A helical surface that mixes exposed hydrocarbon with charges of both signs poses a double problem. A binder has to cover the leucines and aromatic rings while giving nearby arginines and carboxylates partners to replace the water they lose. Such was the site on this target, a MalT-like TPR region domain-containing protein from Thermogemmatispora, of which the sequence shown may be a single domain.

Target sequence: MKLNRAAVHHEGAKLLLTQAQRQGERKRLSEAYRELLQARSALGSDVGLWQMYLDVTEAKLFLAQGDVEQSAWLGVKAWGAAQEMGSVKVEPELRALYASLSRKAVTNASVQRLGLELGIC

Starting nanobody (VHH): QVQLQESGGGLEQAGDSLRLSCAASGLPSDLVAMGWFRQAPGKEREFVAYISWDGDSTYYTNSVKGRFTISRDNAKNTVYLQMNSLKPEDTAVYYCARLRGIQYSSAEEYYNYWGQGTQVTVSS

Here is the predicted structure of the unmutated complex.
């Protein structure tokens, strides 16, 4: 029940992010952040796999705002959790995130850390 | 370049009120949660208050609940701390800080930009 509510809010956040990117509306980004916060609240402190997915989505939201350092930092956090759980499910998304981040700011320390953690550099 | 600048600190008497401001410029994103921390002489920096990016969620440390109010004006990129019913134990340097993410935290390692601080002194 809690996981189902979290999934609904998380899908809402991803949809709003896509709409914000296509329409350029900052109001959609604020709504996406609100949905993501509700997803985290519905999960509580448990279910590390879902927190990892939410961290990836939050990283994309910060990237959409141009906050490369925070986006990369969340990427490293999500990858660390994935390795701790032995999961590779977020690896393709994190590699795509790194590609976008490195085009914007390859010299940023957090972006370099993400690349190192992913084994890219 | 990111700058957070606190202002409004000063010397007050117990029971008085004071409003702190935190003006933000150069933030890489403006949909960000903000917090206030304080550090009394010889003590570790401690959490005071938090406000979400849209202002709809706030949290306070227990010792200031009912006396302090955090607010924000996103058009001005400014966060405020209204401090009422001041006590001598409120004496500290007050810092504003930007949360690394959107999820509330009172732990200072989750804040990645910090102001220089403003001194608040409350005498008996």
């Amino acid at each position: 029940m809690k996981l189902n509510r979290a999934a609904v809010h998380h899908e809402g956040a991803k949809l709003l992010l896509t709409q914000a990117q296509r329409q350029g509306e900052r109001k959609r980004l604020s709504e996406a952040y609100r949905e993501l916060l509700q997803a985290r609240s519905a999960l509580g402190s448990d279910v590390g796999l879902w927190q990892m997915y939410l961290d990836v989505t939050e990283a994309k939201l910060f990237l959409a705002q141009g906050d490369v350092e925070q986006s990369a930092w969340l990427g490293v956090k999500a990858w660390g959790a994935a390795q701790e759980m032995g999961s590779v499910k977020v690896e393709p998304e994190l590699r795509a995130l790194y590609a976008s981040l490195s085009r914007k700011a390859v010299t940023n320390a957090s972006v370099q850390r993400l690349g190192l953690e992913l084994g890219i550099c | 370049q990111v700058q957070l600048q606190e202002s409004g600190g000063g010397l007050e008497q117990a029971g008085d009120s004071l409003r702190l401001s935190c003006a933000a410029s150069g933030l890489p994103s403006d949909l960000v949660a903000m917090g206030w921390f304080r550090q009394a002489p010889g003590k570790e920096r401690e959490f005071v208050a938090y406000i979400s990016w849209d202002g709809d969620s706030t949290y306070y440390t227990n010792s200031v609940k009912g006396r302090f109010t955090i607010s924000r004006d996103n058009a001005k990129n400014t966060v405020y701390l209204q401090m009422n019913s001041l006590k001598p134990e409120d004496t500290a340097v007050y810092y504003c800080a930007r949360l690394r993410g959107i999820q509330y935290s009172s732990a200072e390692e989750y804040y990645n930009y910090w102001g220089q601080g403003t001194q608040v002194t409350v005498s008996s």

Numbering runs sequentially along each chain and follows no antibody scheme. All structures and binding outcomes here came from computation, and none was measured.

In the starting model, binder L31 in CDR1 lay against target L29, S30 and Q65, while binder W53 in CDR2 met target Y33. From CDR3, I102 reached target Y33, L36, L37, E58 and F62. Binder D30, D54 and R98 formed salt bridges with target R26, R34 and D67, respectively. Each trial mutated the incumbent, the best design up to that point, which at first was the starting nanobody.

## Trial 1: CDR1 and CDR3

S29Y+R100Y+I102K was predicted to weaken binding greatly, and the variant could not be placed reliably. Binder S29 had hydrogen-bonded to target D67, R100 had rested on target W73, and I102 had occupied a largely hydrophobic patch. A lysine charge would probably be costly to bury there, even with target E58 nearby, but either tyrosine could also have been responsible.

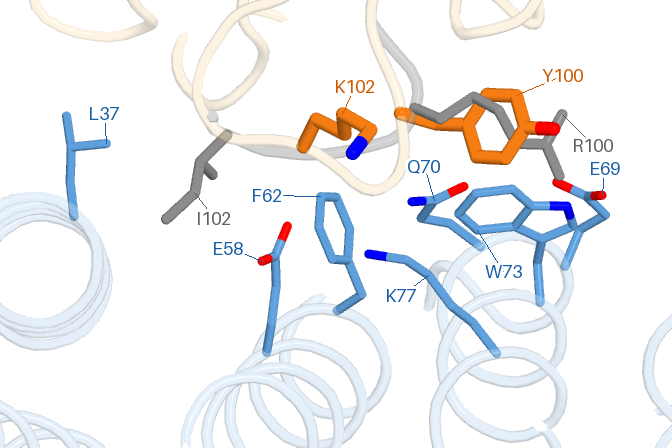
R100Y and I102K laid onto the earlier pose near target L37, E58, F62 and W73, with old side chains gray, new ones orange and target residues blue. Throughout, dashed lines are the polar contacts of just the one model drawn; the text counts only contacts that most of the models share.

## Trial 2: CDR1

V32M weakened predicted binding and left the pose uncertain. Binder V32 had only grazed target F62. The longer methionine may have crowded the interface or disturbed its own loop, though so faint a contact explains little.

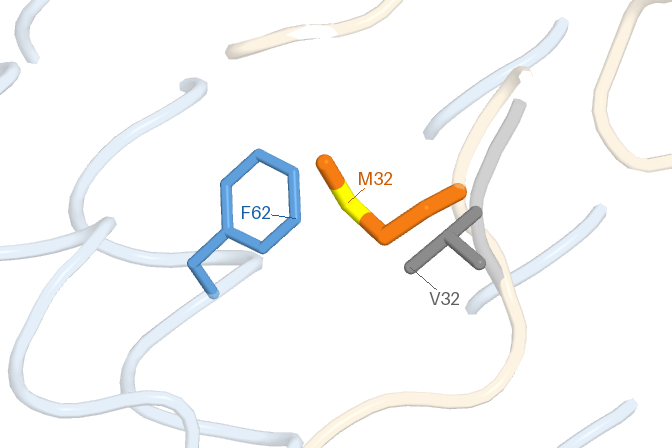
V32M beside target F62.

## Trial 3: CDR1 and CDR2

With S29D+L31K+D56G, predicted binding fell sharply and no dependable pose emerged. Aspartate at binder position 29 would face target D67, replacing a hydrogen bond with likely repulsion. Lysine at 31 would bring a charge where leucine had covered target L29. Binder D56 had made no lasting contact, so the CDR1 mutations were the likelier causes.

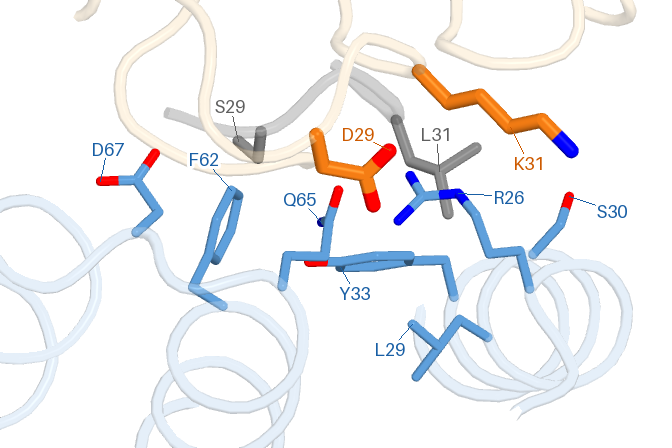
L31K and S29D laid onto the earlier pose near target R26, L29, S30, Q65 and D67.

## Trial 4: CDR2 and CDR3

D56Q+L99R+Y104F was predicted to strengthen binding and became the incumbent. None of the replaced residues had held a steady contact. Now Q56 brushed target R34 and R99 brushed target Q70, while F104 still had no regular partner.

The clearer gains came elsewhere: binder S57 hydrogen-bonded to target R34, R98 settled against target Q70, and Y113 hydrogen-bonded to target E69. The mutations may have helped their neighbours into position, but none could be credited individually.

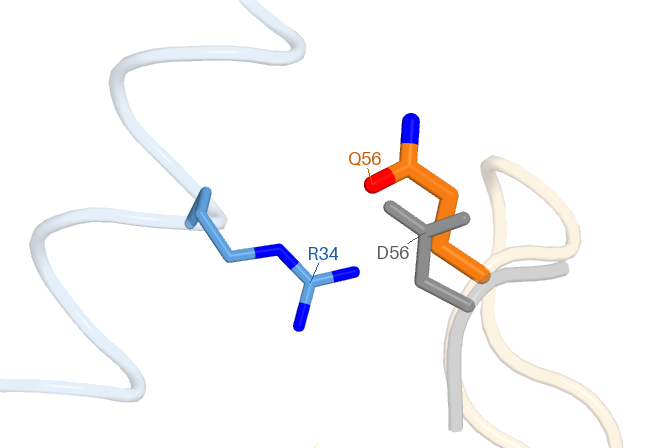
D56Q beside target R34.

## Trial 5: CDR3

Predicted binding was weaker with S106D. Neither serine nor aspartate engaged the target steadily, yet the newly gained contacts of binder R98 with target Q70 and binder Y113 with target E69 disappeared. The added charge may have shifted CDR3, which would explain how a residue outside the interface could matter.

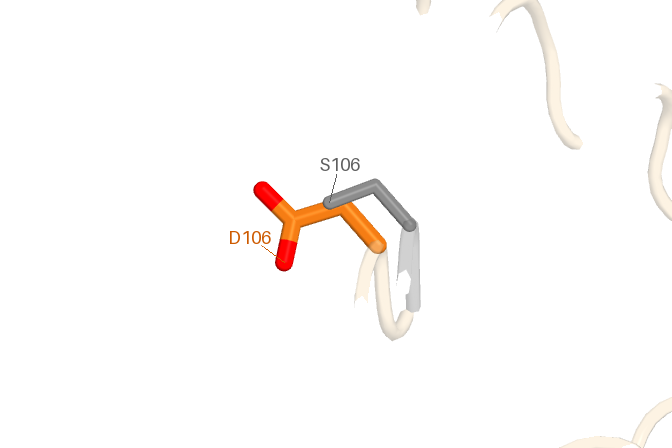
S106D, with no target residue close enough to be drawn.

## Trial 6: CDR1 and CDR3

D30P+N112D strengthened predicted binding, and both mutations were carried forward. Binder D30 gave up its salt bridge with target R26, and proline lay against that arginine instead. Binder N112 had skimmed target Q70, whereas D112 had no steady contact. An exposed salt bridge often contributes little, and proline may have stiffened the loop usefully, but the two mutations were not separated.

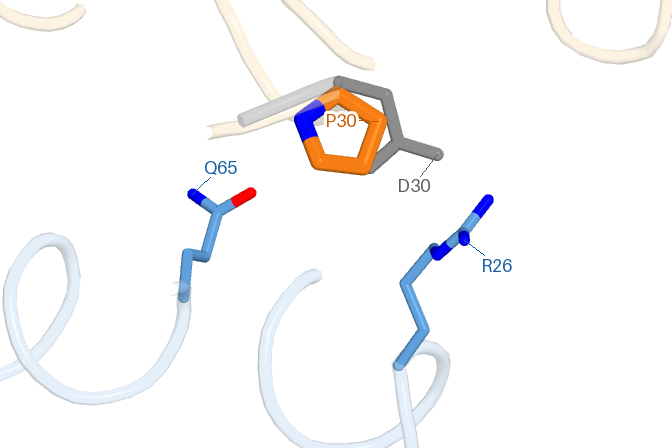
D30P near target R26 and Q65.

## Trial 7: CDR2 and CDR3

A large loss of predicted binding followed Q56D+R99G, with no trustworthy pose. Binder Q56 had touched target R34 only lightly, while R99 in the incumbent made a backbone hydrogen bond to target Q70. Glycine retains the backbone groups needed for such a bond, but its flexibility may have let them drift out of position.

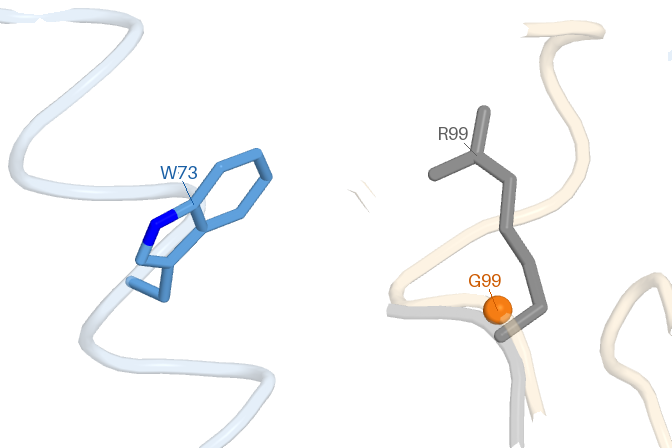
R99G near target W73.

## Trial 8: CDR1 and CDR3

L31E+G101S was predicted to weaken binding severely. Binder L31 had nestled among target R26, L29, S30, Y33 and Q65; glutamate offered only a hydrogen bond to target S30. At binder position 101, glycine's backbone bond to target Q70 gave way to a serine bond with target E58.

The pose shifted, separating binder S29 from target Q65 and binder P30 from target R26, and breaking binder W53's bond to target S30. The new polar contacts apparently could not repay the lost packing.

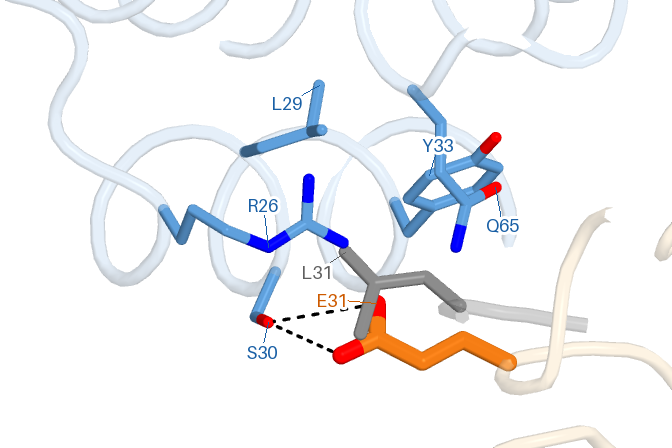
L31E among target R26, L29, S30, Y33 and Q65.

## Trial 9: CDR1

S29V alone greatly weakened predicted binding and left no credible pose. Binder S29 had fitted against target F62, Q65 and D67, hydrogen-bonding to the last. Valine lacks the hydroxyl and adds a branch. Since tyrosine and aspartate had also appeared in losing variants, this position probably needed a side chain that was small as well as polar.

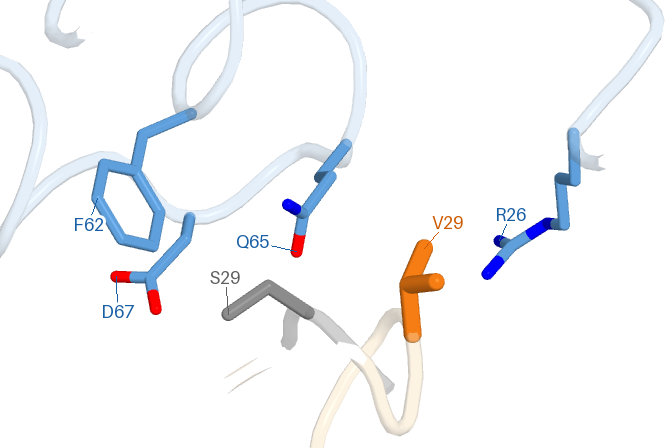
S29V near target R26, F62, Q65 and D67.

## Trial 10: CDR2

For W53Y, the prediction was much weaker binding. Binder W53 had spread across target S30, Y33, R34 and L37, with a hydrogen bond to S30. Tyrosine hydrogen-bonded to the target backbone at S30 and R34 but no longer packed against R34, and binder S57 lost its bond to that arginine. Binder I102 picked up a contact with target L36, to no net benefit. The broader indole ring seemed to cover this helix better.

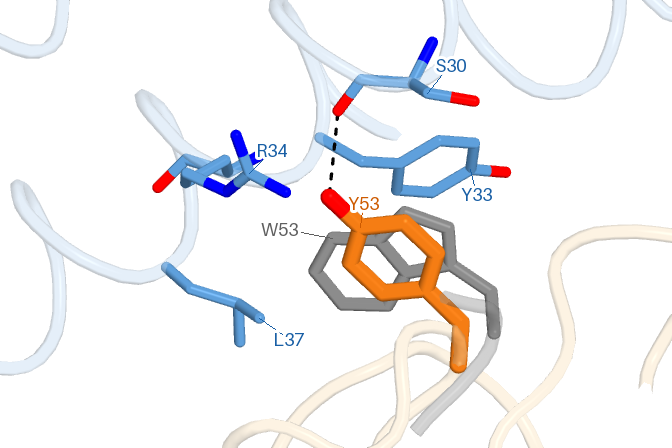
W53Y against target S30, Y33, R34 and L37.

## Trial 11: CDR1 and CDR3

P28D+R100L+Y113F was predicted to weaken binding heavily, and its pose was unresolved. Binder P28 had rested on target D67, where an aspartate would bring like charges together. Leucine shortened the side chain that had lain on target W73, and phenylalanine removed the hydroxyl available to target E69. Any of these could have contributed.

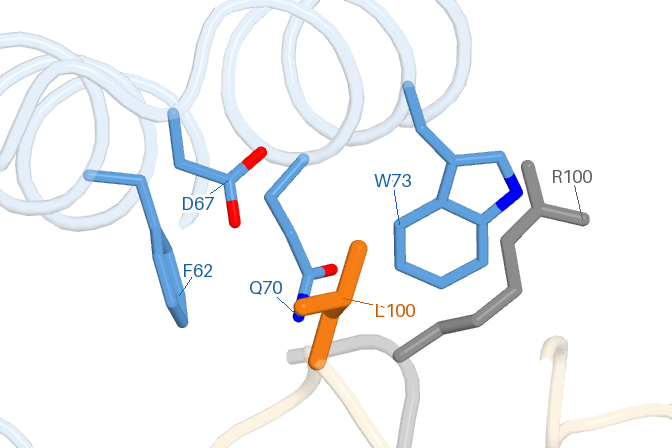
R100L laid onto the earlier pose near target F62, D67, Q70 and W73.

## Trial 12: CDR3

By itself, R100Y sharply reduced predicted binding, again without a reliable pose. Binder R100 had lain against target W73, whose ring can favour both an arginine's long chain and its positive charge. Tyrosine, like the leucine tried before, lacks that combination, which may explain the loss. This mutation could have been enough to account for trial 1.

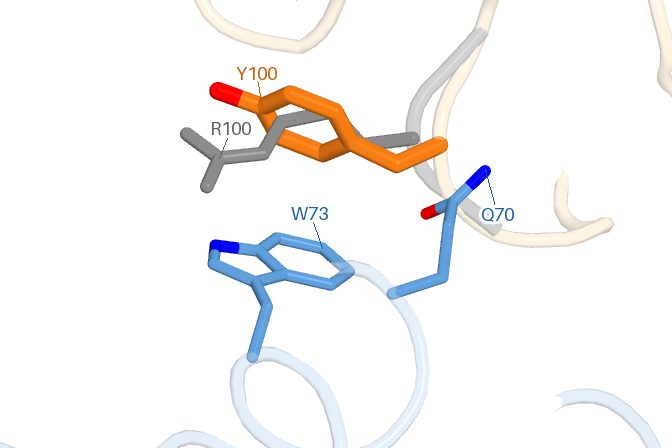
R100Y laid onto the earlier pose near target Q70 and W73.

## Trial 13: CDR1 and CDR2

P30D+A33S+Q56D left predicted binding essentially unchanged, and the incumbent stayed. Binder D30 recovered its salt bridge with target R26 and a backbone bond to target Q65. Binder position 33 remained out of steady contact, and D56 grazed target R34 as glutamine had. Binder Q103 gained a hydrogen bond to target R40, while binder L31 lost touch with target R26 and I102 with target L37.

Polar gains may have offset packing losses. Because Q56D was tolerated here, R99G became the likelier cause of the loss in trial 7.

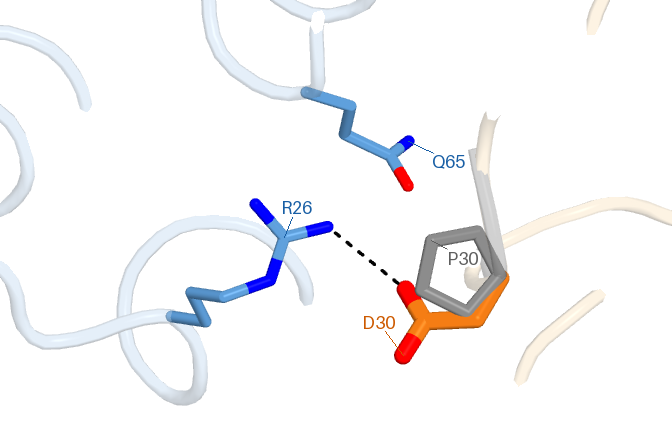
P30D near target R26 and Q65.

## Trial 14: CDR1 and CDR3

Predicted binding dropped steeply with L31T+R98G+I102G, and no convincing pose remained. Threonine shrank the side chain that had covered target L29 and Y33. The glycines removed binder R98's salt bridge with target D67 and binder I102's packing against target Y33, L37, E58 and F62. With so much stripped away at once, the individual costs could not be told apart.

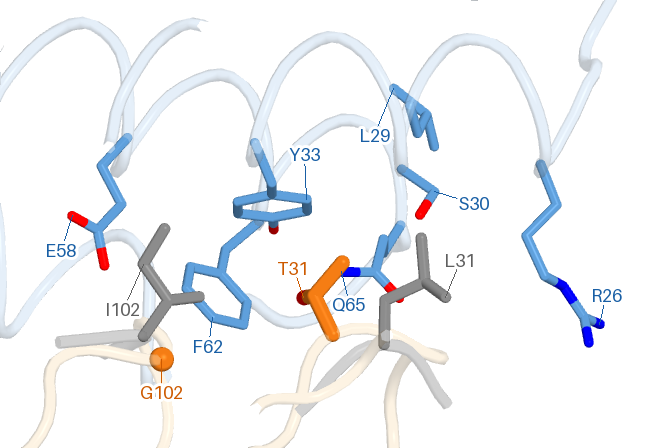
L31T and I102G laid onto the earlier pose near target L29, Y33, E58, F62 and Q65.

## Trial 15: CDR1 and CDR3

S29N+R100Y was predicted to bind far more weakly, with its placement in doubt. Asparagine could in principle hydrogen-bond to target D67 as binder S29 had, though it needs more room. However, R100Y had already caused a large loss by replacing the arginine on target W73, so the trial said little about asparagine.

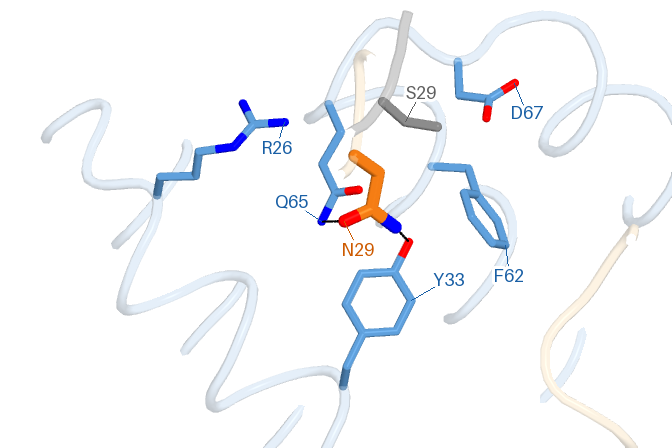
S29N near target R26, Y33, F62, Q65 and D67.

## Trial 16: CDR1, CDR2 and CDR3

L31V+S57P+Y113D greatly weakened predicted binding and gave no settled pose. Valine kept binder position 31 hydrophobic but shortened its reach toward target L29 and Y33. Proline removed the hydroxyl of binder S57, which had bonded to target R34, and D113 put an acid where tyrosine had bonded to target E69. All were plausible liabilities.

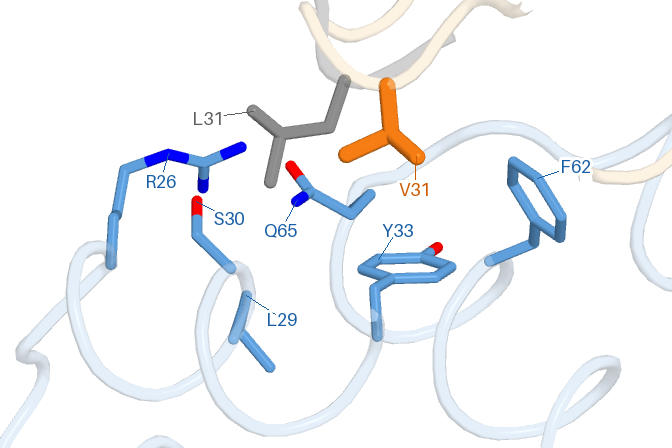
L31V laid onto the earlier pose near target R26, L29, S30, Y33 and Q65.

## Trial 17: CDR3

R99K was predicted to strengthen binding and took over as the incumbent. Lysine kept the backbone hydrogen bond to target Q70, and binder Q103 gained a hydrogen bond to target R40. The slimmer cation may have let CDR3 settle better. The contacts did not fully explain the gain, since the same Q103 bond had appeared in trial 13 without net benefit.

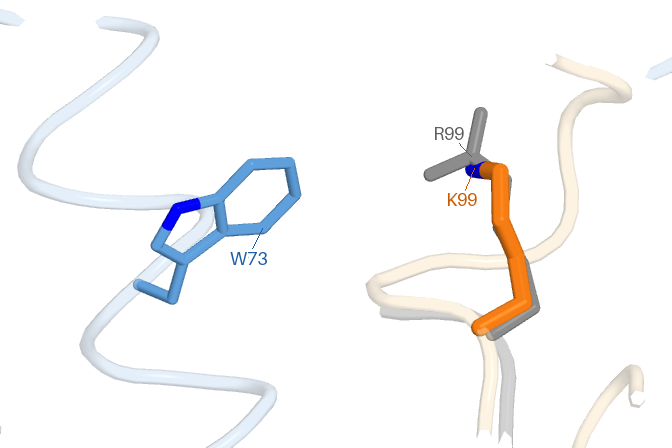
R99K near target W73.

## The final design

The last incumbent was the best overall, differing from the start by D30P+D56Q+L99K+Y104F+N112D. It was predicted to bind far more strongly, and its interface was modelled with confidence.

Final sequence: QVQLQESGGGLEQAGDSLRLSCAASGLPSPLVAMGWFRQAPGKEREFVAYISWDGQSTYYTNSVKGRFTISRDNAKNTVYLQMNSLKPEDTAVYYCARKRGIQFSSAEEYYDYWGQGTQVTVSS

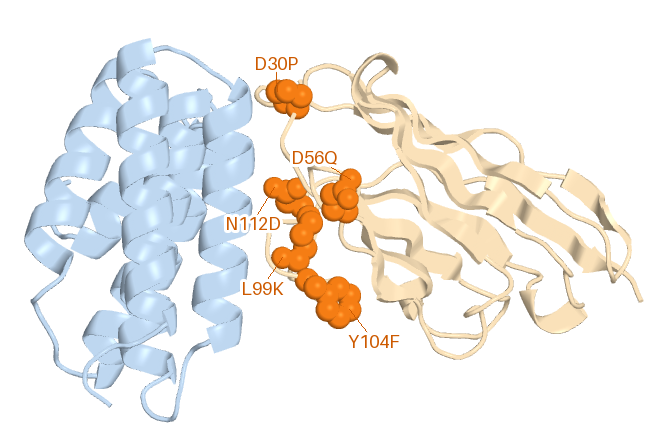
The whole final complex, with the target pale blue, the binder pale orange and side chains that differ from the start shown as orange spheres.

## What the target wants from a binder

The predictions favoured preserving hydrophobic cover around target Y33, supplied by binder L31, W53 and I102. Tryptophan at 53 clearly outperformed tyrosine. Every variant that shortened or charged position 31 or 102 lost, although always alongside other mutations.

Around this core, they favoured a small polar serine at binder 29, which in the final model bonded to target Q65, and arginine at 100 against target W73. The best design also paired binder D54 and S57 with target R34, R98 with target D67, Q103 with target R40 and Y113 with target E69. Binder K99 and G101 held target Q70 through backbone bonds, with lysine preferred over arginine at 99.

The gains came from mutations at the margins of the interface, and positions 30 and 56 tolerated alternatives. The predictions argued against methionine at binder 32, aspartate at 106 and, less directly, glycine at 99 or acids facing target D67 and E69. That last caution had an exception, since the final design carried binder D112 close to target E69.